# Nanobody substitutions against a Demequina thioredoxin family protein

The target is a thioredoxin family protein from Demequina.

Target sequence: MAPRVSLLVRAGCHLCADARALVEQECATADVDWREVDVDAHERLAERFGDEVPVVIVDQQVVGFWRIDPARLRAALQAGPGSVHA

Starting nanobody, numbered sequentially rather than by an antibody scheme: QVQLQESGGGLVQAGGSLKLSCTASGLVSRIQDMGWFRQIARKKREFVASISRSGSETNYLDSVKGRFIISRDDAKNTLYLQMNSLKPEDTAVYYCAAEAAVTSGGRPYMEAYWGQGTQVTVSS

Here is the predicted structure of the unmutated complex.
């Protein structure tokens, strides 16, 4: 089963360490699994998101880019899986 | 949709200054954070600076901190980057970016929008 949270990153990404720390902390607090995904291992992700890393995705919904808003991330984690999405 | 248009790029001597502008149009009420990125030739686009919707939170690439100042004027839907003490290594195409809320097919999500870029060239 895939984690609810994916952090998309790329080698040499200046902001990715800060985003990783935030996701790790917020996911640990919420007891939610997460994974780190290298966009360059996936052609479609590199094309779509490679210039926008770090990207945080929760339940298949992009929550934010670059400097992730902690309040927005917390709200997405608290909404739980299965929220209606388009 | 959101459209972004940069201006203010050009040629400047090392130690000089430039001020970039980025005017947003379209569904500007959906814009949250805005920022500047740059692409040095044959390298991937890199983050330079960002500013929150309210203007109260800013972030900078370490190598530009203290030299560059990001600001926004919401009445004019315009983002600025004041670049001071420019160095040849700041030579790049500078892109304006905006994070905006989008609904597509009933799905709410955040999406990034980009301008076409403006060239900044710093000569010694």
């Amino acid at each position: 089963m895939a984690p609810r949270v994916s952090l998309l990153v790329r080698a040499g990404c200046h902001l990715c360490a800060d985003a990783r720390a935030l996701v790790e902390q917020e996911c640990a607090t919420a007891d939610v699994d997460w994974r780190e995904v290298d966009v360059d291992a996936h052609e479609r992700l590199a094309e779509r998101f490679g210039d926008e890393v770090p990207v945080v995705i929760v339940d298949q919904q992009v929550v934010g880019f670059w400097r992730i808003d902690p309040a927005r991330l917390r709200a997405a984690l608290q909404a739980g899986p299965g929220s209606v999405h388009a | 949709q959101v459209q972004l248009q940069e201006s203010g790029g050009g040629l400047v001597q090392a130690g000089g200054s430039l001020k970039l502008s980025c005017t947003a149009s379209g569904l500007v009420s959906r814009i949250q954070d805005m920022g500047w990125f740059r692409q040095i030739a044959r390298k991937k686009r890199e983050f330079v600076a960002s500013i929150s919707r309210s203007g109260s939170e800013t972030n900078y690439l370490d190598s530009v901190k203290g030299r560059f100042i990001i600001s926004r004027d919401d009445a004019k839907n315009t983002l600025y980057l004041q670049m001071n003490s420019l160095k040849p290594e700041d030579t790049a195409v500078y892109y304006c970016a905006a994070e905006a809320a989008v609904t597509s097919g009933g799905r709410p999500y955040m999406e990034a929008y980009w301008g076409q870029g403006t060239q900044v060239t710093v000569s010694s």

Every structure and outcome here is a computed prediction, and none is a laboratory measurement.

## CDR2 and the flanks of CDR3

Trial 1 makes Asn59Tyr in CDR2. The starting binder has no reliable placement on the target, so the contacts of Asn59 are unknown. Predicted affinity after the substitution stands above that of the start, and the variant becomes the template, the best design so far, on which trials are built. Tyr59 rests against target Arg67, which may help the binder settle into one orientation.

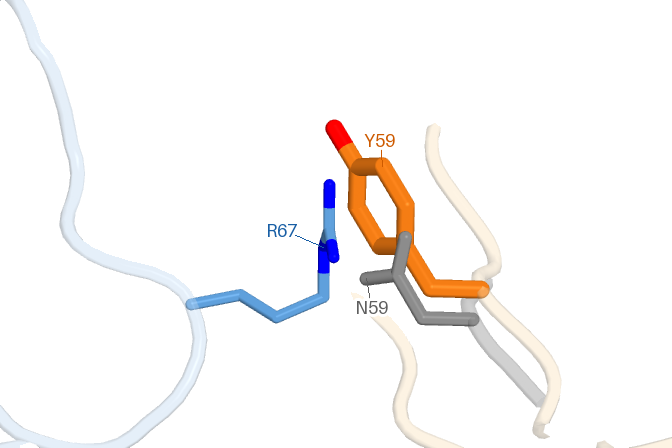
Asn59Tyr beside target Arg67, with the old side chain gray, the new one orange and target residues blue. Throughout, dashed lines are the polar contacts of just the one model drawn; the description keeps to bonds found in a majority of the models.

Trial 2 makes Ala98Gly in CDR3, where the alanine only grazes target Trp66. The substitution is predicted to leave binding about unchanged, and the template stays. Glycine grazes Trp66 too, and binder Tyr109 gains contact with target Gln61. The methyl group seems to contribute little.

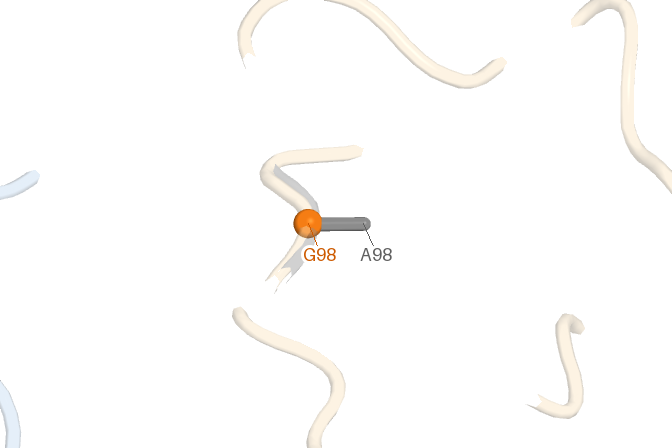
Ala98Gly, with no target residue near enough to draw.

Trial 3 changes the binder by Glu111Trp, at a CDR3 residue in faint contact with target Phe65. What follows for predicted binding is severe impairment, and Glu111 is kept. The variant cannot be placed reliably, perhaps because the bulky indole finds no room at the interface.

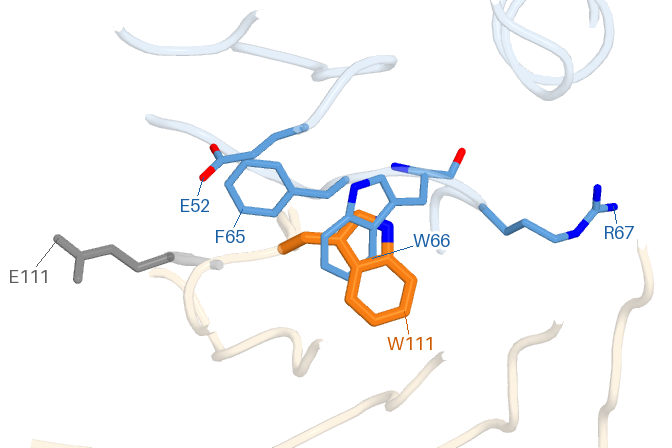
Glu111Trp, laid onto the earlier design's pose, with target Glu52, Phe65, Trp66 and Arg67.

## Around target Arg72, Arg67 and Trp66

Trial 4 makes Gln32Asp in CDR1, where the glutamine brushes target Arg72. Against the template, modelled binding is weaker, so Gln32 remains. Asp32 does form a salt bridge with Arg72, and the contacts therefore do not explain the loss. Possibly the ion pair fails to repay the cost of stripping water from its charges.

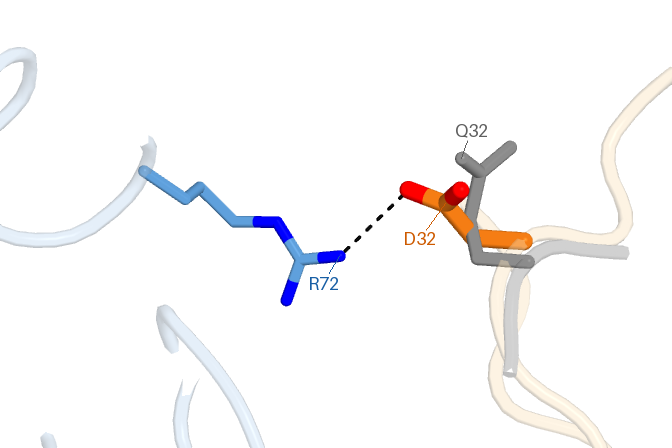
Gln32Asp beside target Arg72.

Trial 5 makes Tyr59Ser, removing the ring that lies against target Arg67. Should it be adopted, the target is expected to be held about as tightly, so the template keeps Tyr59. Serine makes only glancing contact with target Leu15 and Arg67. A ring is apparently dispensable here, and packing alone cannot explain the advantage of tyrosine over asparagine.

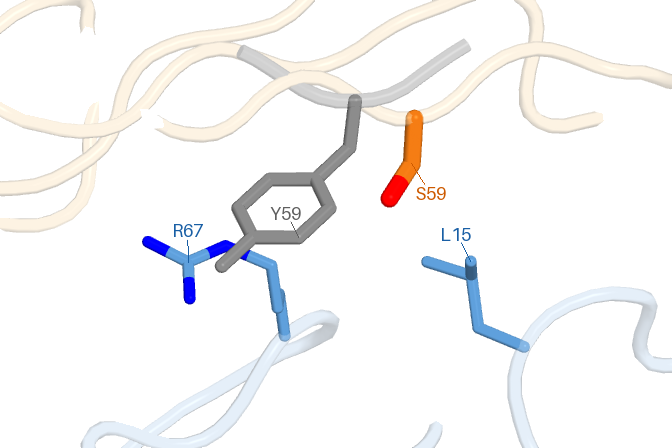
Tyr59Ser with target Leu15 and Arg67.

Trial 6 makes Ala97Val at the base of CDR3, where the alanine sits against target Trp66. The variant is predicted to engage the target less strongly than the template does and is set aside. No dependable binding arrangement emerges. The space beside the indole probably fits a methyl group better than a branched side chain.

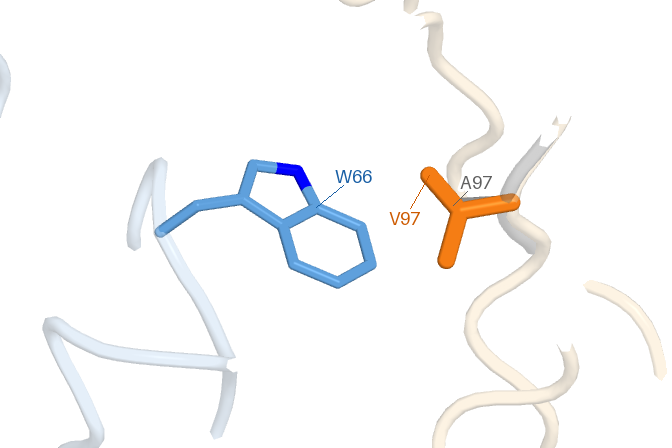
Ala97Val beside target Trp66.

Trial 7 makes Tyr59Leu, exchanging the ring on target Arg67 for an aliphatic group. Computed affinity stands above that of the template, and Leu59 is carried forward. Leucine packs against both Leu15 and Arg67 of the target, while binder Glu57, Tyr109 and Met110 gain packing on target Arg67, Gln61 and Val62, respectively. Its branched shape plausibly suits the nonpolar surface offered by Leu15 and the arginine's hydrocarbon stem.

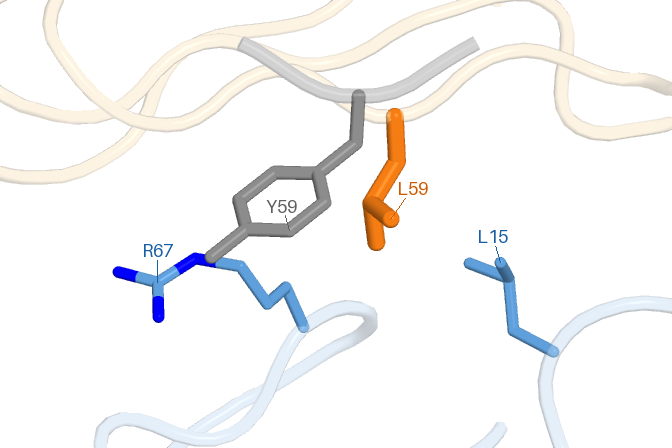
Tyr59Leu with target Leu15 and Arg67.

## The CDR loops along the target's strand

Trial 8 combines Asp33Val, Pro108Arg, Glu111Pro and Ala112His. In the template, Asp33 forms a salt bridge with target Arg67, Pro108 and Glu111 skim target Gln61 and Phe65 respectively, and Ala112 nestles against target Glu52, Phe65 and Trp66. The set is predicted to weaken binding greatly and is dropped. The complex no longer takes a reliable shape. Histidine may crowd the alanine's site, or proline may distort CDR3, but no single substitution can be blamed.

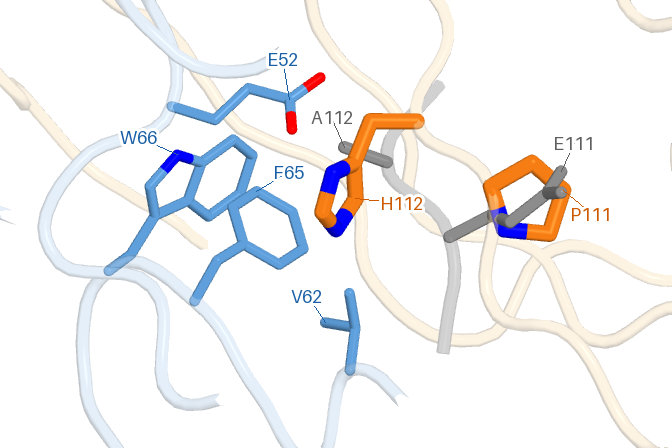
Ala112His and Glu111Pro with target Glu52, Val62, Phe65 and Trp66.

Trial 9 changes the binder by Asp33Arg, reversing the CDR1 charge paired with target Arg67. The predicted result is essentially no net effect, and the template is unchanged. Arg33 packs against Arg67 despite their like charges, while binder Glu57 and Met110 lose their packing on target Arg67 and Val62. The aspartate's salt bridge may be worth little, or the new packing may offset its loss.

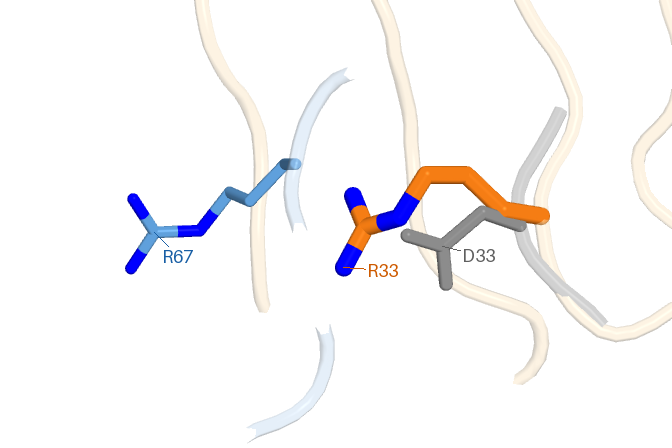
Asp33Arg beside target Arg67.

Trial 10 makes Glu99Asn in CDR3. The glutamate lies against target Phe65, hydrogen-bonds to its backbone and forms a salt bridge with target Arg72. Compared with the template, predicted binding is far weaker, and Glu99 stays. Asn99 touches target Phe65 and Trp66 but makes neither polar link, and binder Met110 and Ala112 lose packing on target Val62 and Trp66. A shorter, neutral side chain probably cannot connect the backbone to the arginine.

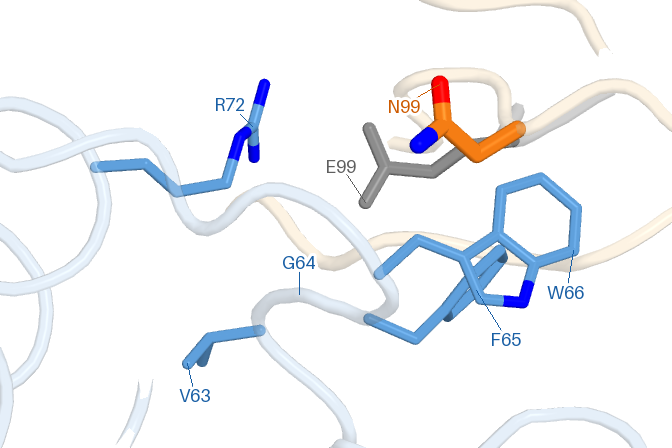
Glu99Asn with target Val63, Gly64, Phe65, Trp66 and Arg72.

Trial 11 makes Arg107His in CDR3, where the arginine leans on target Val84. With this substitution, the target is expected to be held about equally tightly, and Arg107 is retained. His107 meets target Gln61 and Ala76 instead. Binder Lys44 gains a salt bridge with target Asp40, while binder Met110 loses packing on target Val62. These exchanges may roughly cancel.

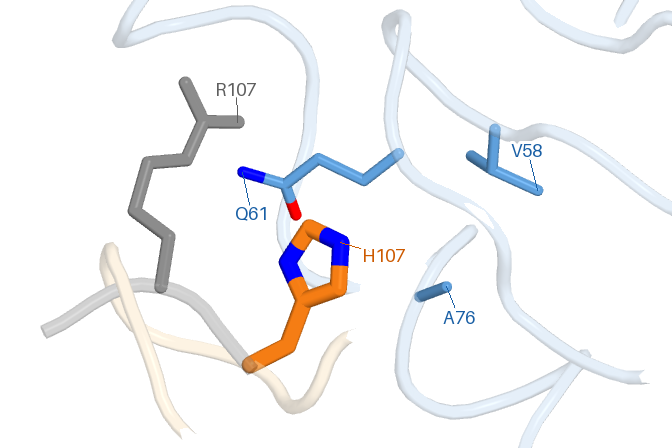
Arg107His, with the old binder laid onto the new pose, near target Val58, Gln61 and Ala76.

Trial 12 makes Leu59Phe, at the residue spanning target Leu15 and Arg67. The modelled variant engages the target less strongly than the template does, so leucine remains. Phe59 keeps only the Arg67 contact. The binder also loses the Asp33 salt bridge and Glu57 packing with Arg67, along with Met110 packing on target Val62. In this template, shape seems to matter more than hydrophobic bulk.

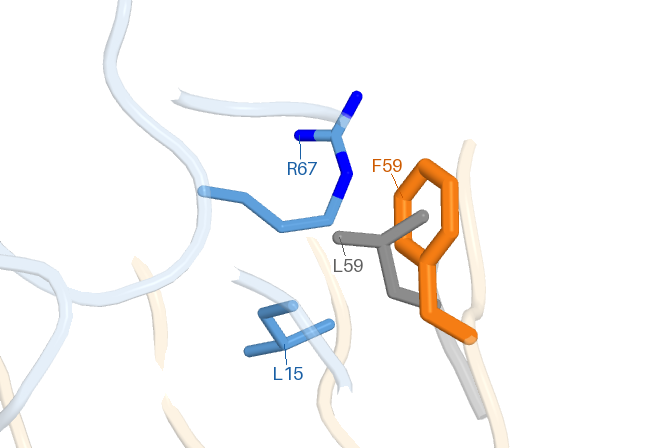
Leu59Phe with target Leu15 and Arg67.

Trial 13 makes Met110Leu in CDR3. The methionine shares a backbone-to-backbone hydrogen bond with target Val62 and lies across target Val62, Val63, Phe65 and Arg72. Predicted affinity falls far below that of the template, and the substitution is discarded. The variant has no trustworthy placement. Leucine is similarly hydrophobic, but its shorter, forked side chain may fit this surface poorly.

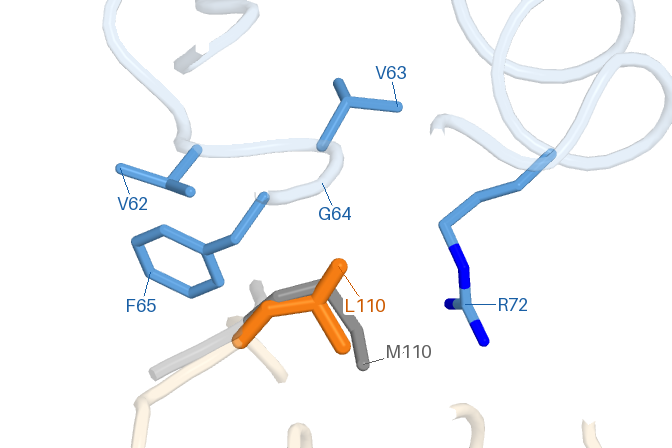
Met110Leu with target Val62, Val63, Gly64, Phe65 and Arg72.

## The target surface from Gln61 to Arg72

Trial 14 makes Asp33Gln, replacing the salt-bridge partner of target Arg67 with a longer, neutral amide. The substitution is predicted to strengthen binding greatly and enters the template. Gln33 hydrogen-bonds to the backbone of target Phe65 and Arg67 and packs against target Trp66 and Arg67. Binder Glu99 also gains contact with Trp66, although Glu57 and Met110 lose packing on target Arg67 and Val62. An amide can both donate and accept hydrogen bonds, which likely suits this backbone better than aspartate or arginine does.

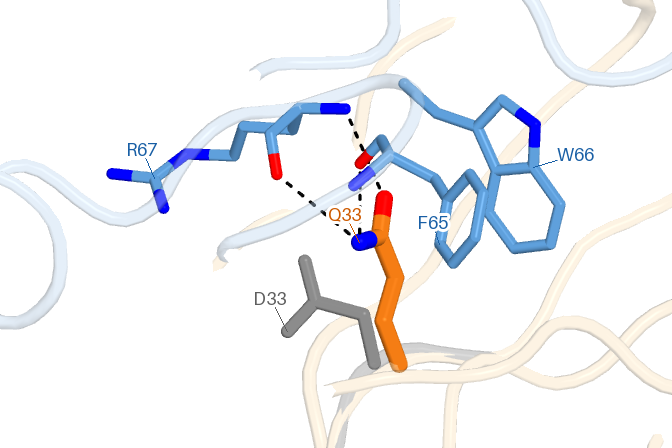
Asp33Gln with target Phe65, Trp66 and Arg67.

Trial 15 alters the binder by Glu111Lys, at a residue that just reaches target Phe65. No clear effect on computed binding follows, and Glu111 stays. Lysine touches Phe65 just as lightly, and binder Glu57 and Met110 regain packing on target Arg67 and Val62. Given the tryptophan result, this position seems more sensitive to bulk than to charge.

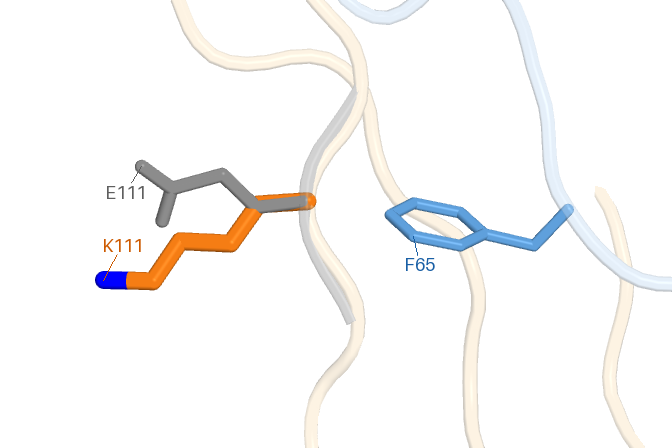
Glu111Lys beside target Phe65.

Trial 16 makes Pro108Val in CDR3, where the proline skims target Gln61. Variant and template are roughly equivalent in predicted binding, so the template stands. Valine also skims Gln61, while binder Tyr109 loses its packing there. The loop apparently does not depend on proline's rigidity.

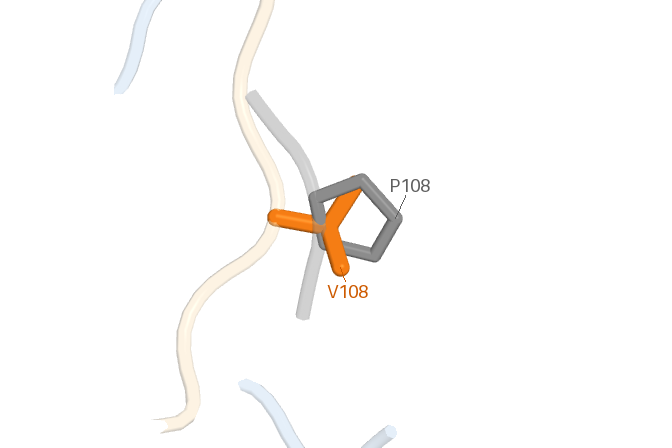
Pro108Val, with no target residue near enough to draw.

Trial 17 makes Glu99Leu. The glutamate now rests on target Phe65 and Trp66 and retains its links to the Phe65 backbone and target Arg72. Should leucine be adopted, the target is expected to be held far more weakly, so Glu99 is kept. No reliable complex is found. Leucine can make neither polar link, which, together with the asparagine result, suggests that the site needs a carboxylate with enough reach.

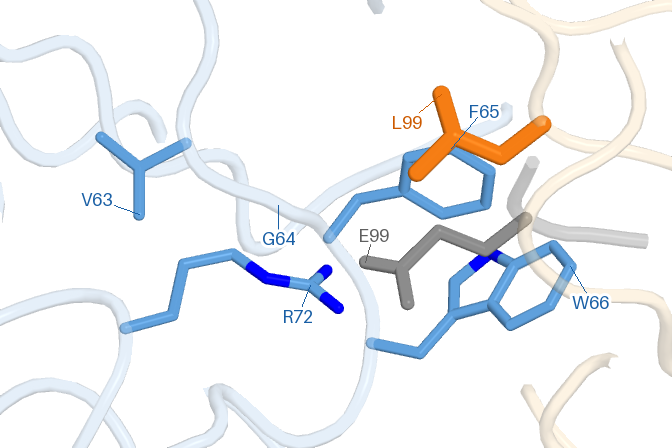
Glu99Leu with target Val63, Gly64, Phe65, Trp66 and Arg72.

Trial 18 combines Ser52Asn, Leu59Tyr, Pro108Val and Met110Tyr. In the template, Ser52 has no consistent target contact, Leu59 now packs only against target Arg67, and Pro108 grazes target Gln61. Met110 pairs its backbone with target Val62 and covers target Val63, Gly64, Phe65 and Arg72. The variant is predicted to engage the target more strongly than the template does, and all four substitutions are kept.

Tyr110 preserves the backbone bond, packs against target Val62, Val63 and Arg72, and adds a hydrogen bond to Arg72. The other three positions keep their previous contact patterns. Binder Glu46 gains a hydrogen bond to target His14, and binder Glu57 loses a salt bridge with target Arg67. Tyr110 changes its contacts most visibly, but it is never tested alone, so the gain belongs to the set.

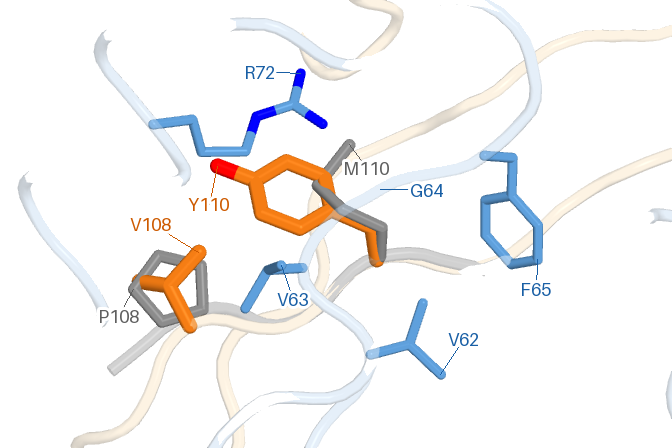
Met110Tyr and Pro108Val with target Val62, Val63, Gly64, Phe65 and Arg72.

## The whole interface

The design from trial 18 is the best overall, with a confidently modelled interface and far stronger predicted binding than the start. It carries Asp33Gln, Ser52Asn, Asn59Tyr, Pro108Val and Met110Tyr.

Final sequence: QVQLQESGGGLVQAGGSLKLSCTASGLVSRIQQMGWFRQIARKKREFVASINRSGSETYYLDSVKGRFIISRDDAKNTLYLQMNSLKPEDTAVYYCAAEAAVTSGGRVYYEAYWGQGTQVTVSS

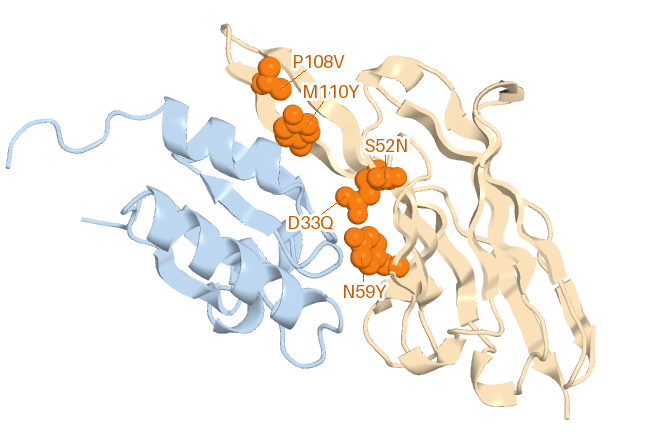
The final complex, with the target pale blue, the binder pale orange and side chains that differ from the start as orange spheres.

The predictions favor a binder that hydrogen-bonds to the target's backbone at Val62, Phe65 and Arg67 while surrounding Trp66. On the binder, that means glutamine at 33 and glutamate at 99, the latter also pairing with target Arg72. Position 110 suits a long side chain lying along the target's strand, either methionine or, within the final combination, tyrosine. Position 59 faces target Arg67, with leucine favored among single substitutions and tyrosine serving in the final set.

Small alanines at binder positions 97 and 112 sit against target Trp66, alongside framework Phe37 and Trp114. Binder positions 98, 107 and 108 each tolerate the single substitution tried, and 111 accepts either charge.

The predictions disfavor asparagine or leucine at 99, leucine at 110, valine at 97, tryptophan at 111, aspartate at 32 and phenylalanine in place of leucine at 59. Near this target's arginines, they favor fit and backbone hydrogen bonding over opposite charge alone.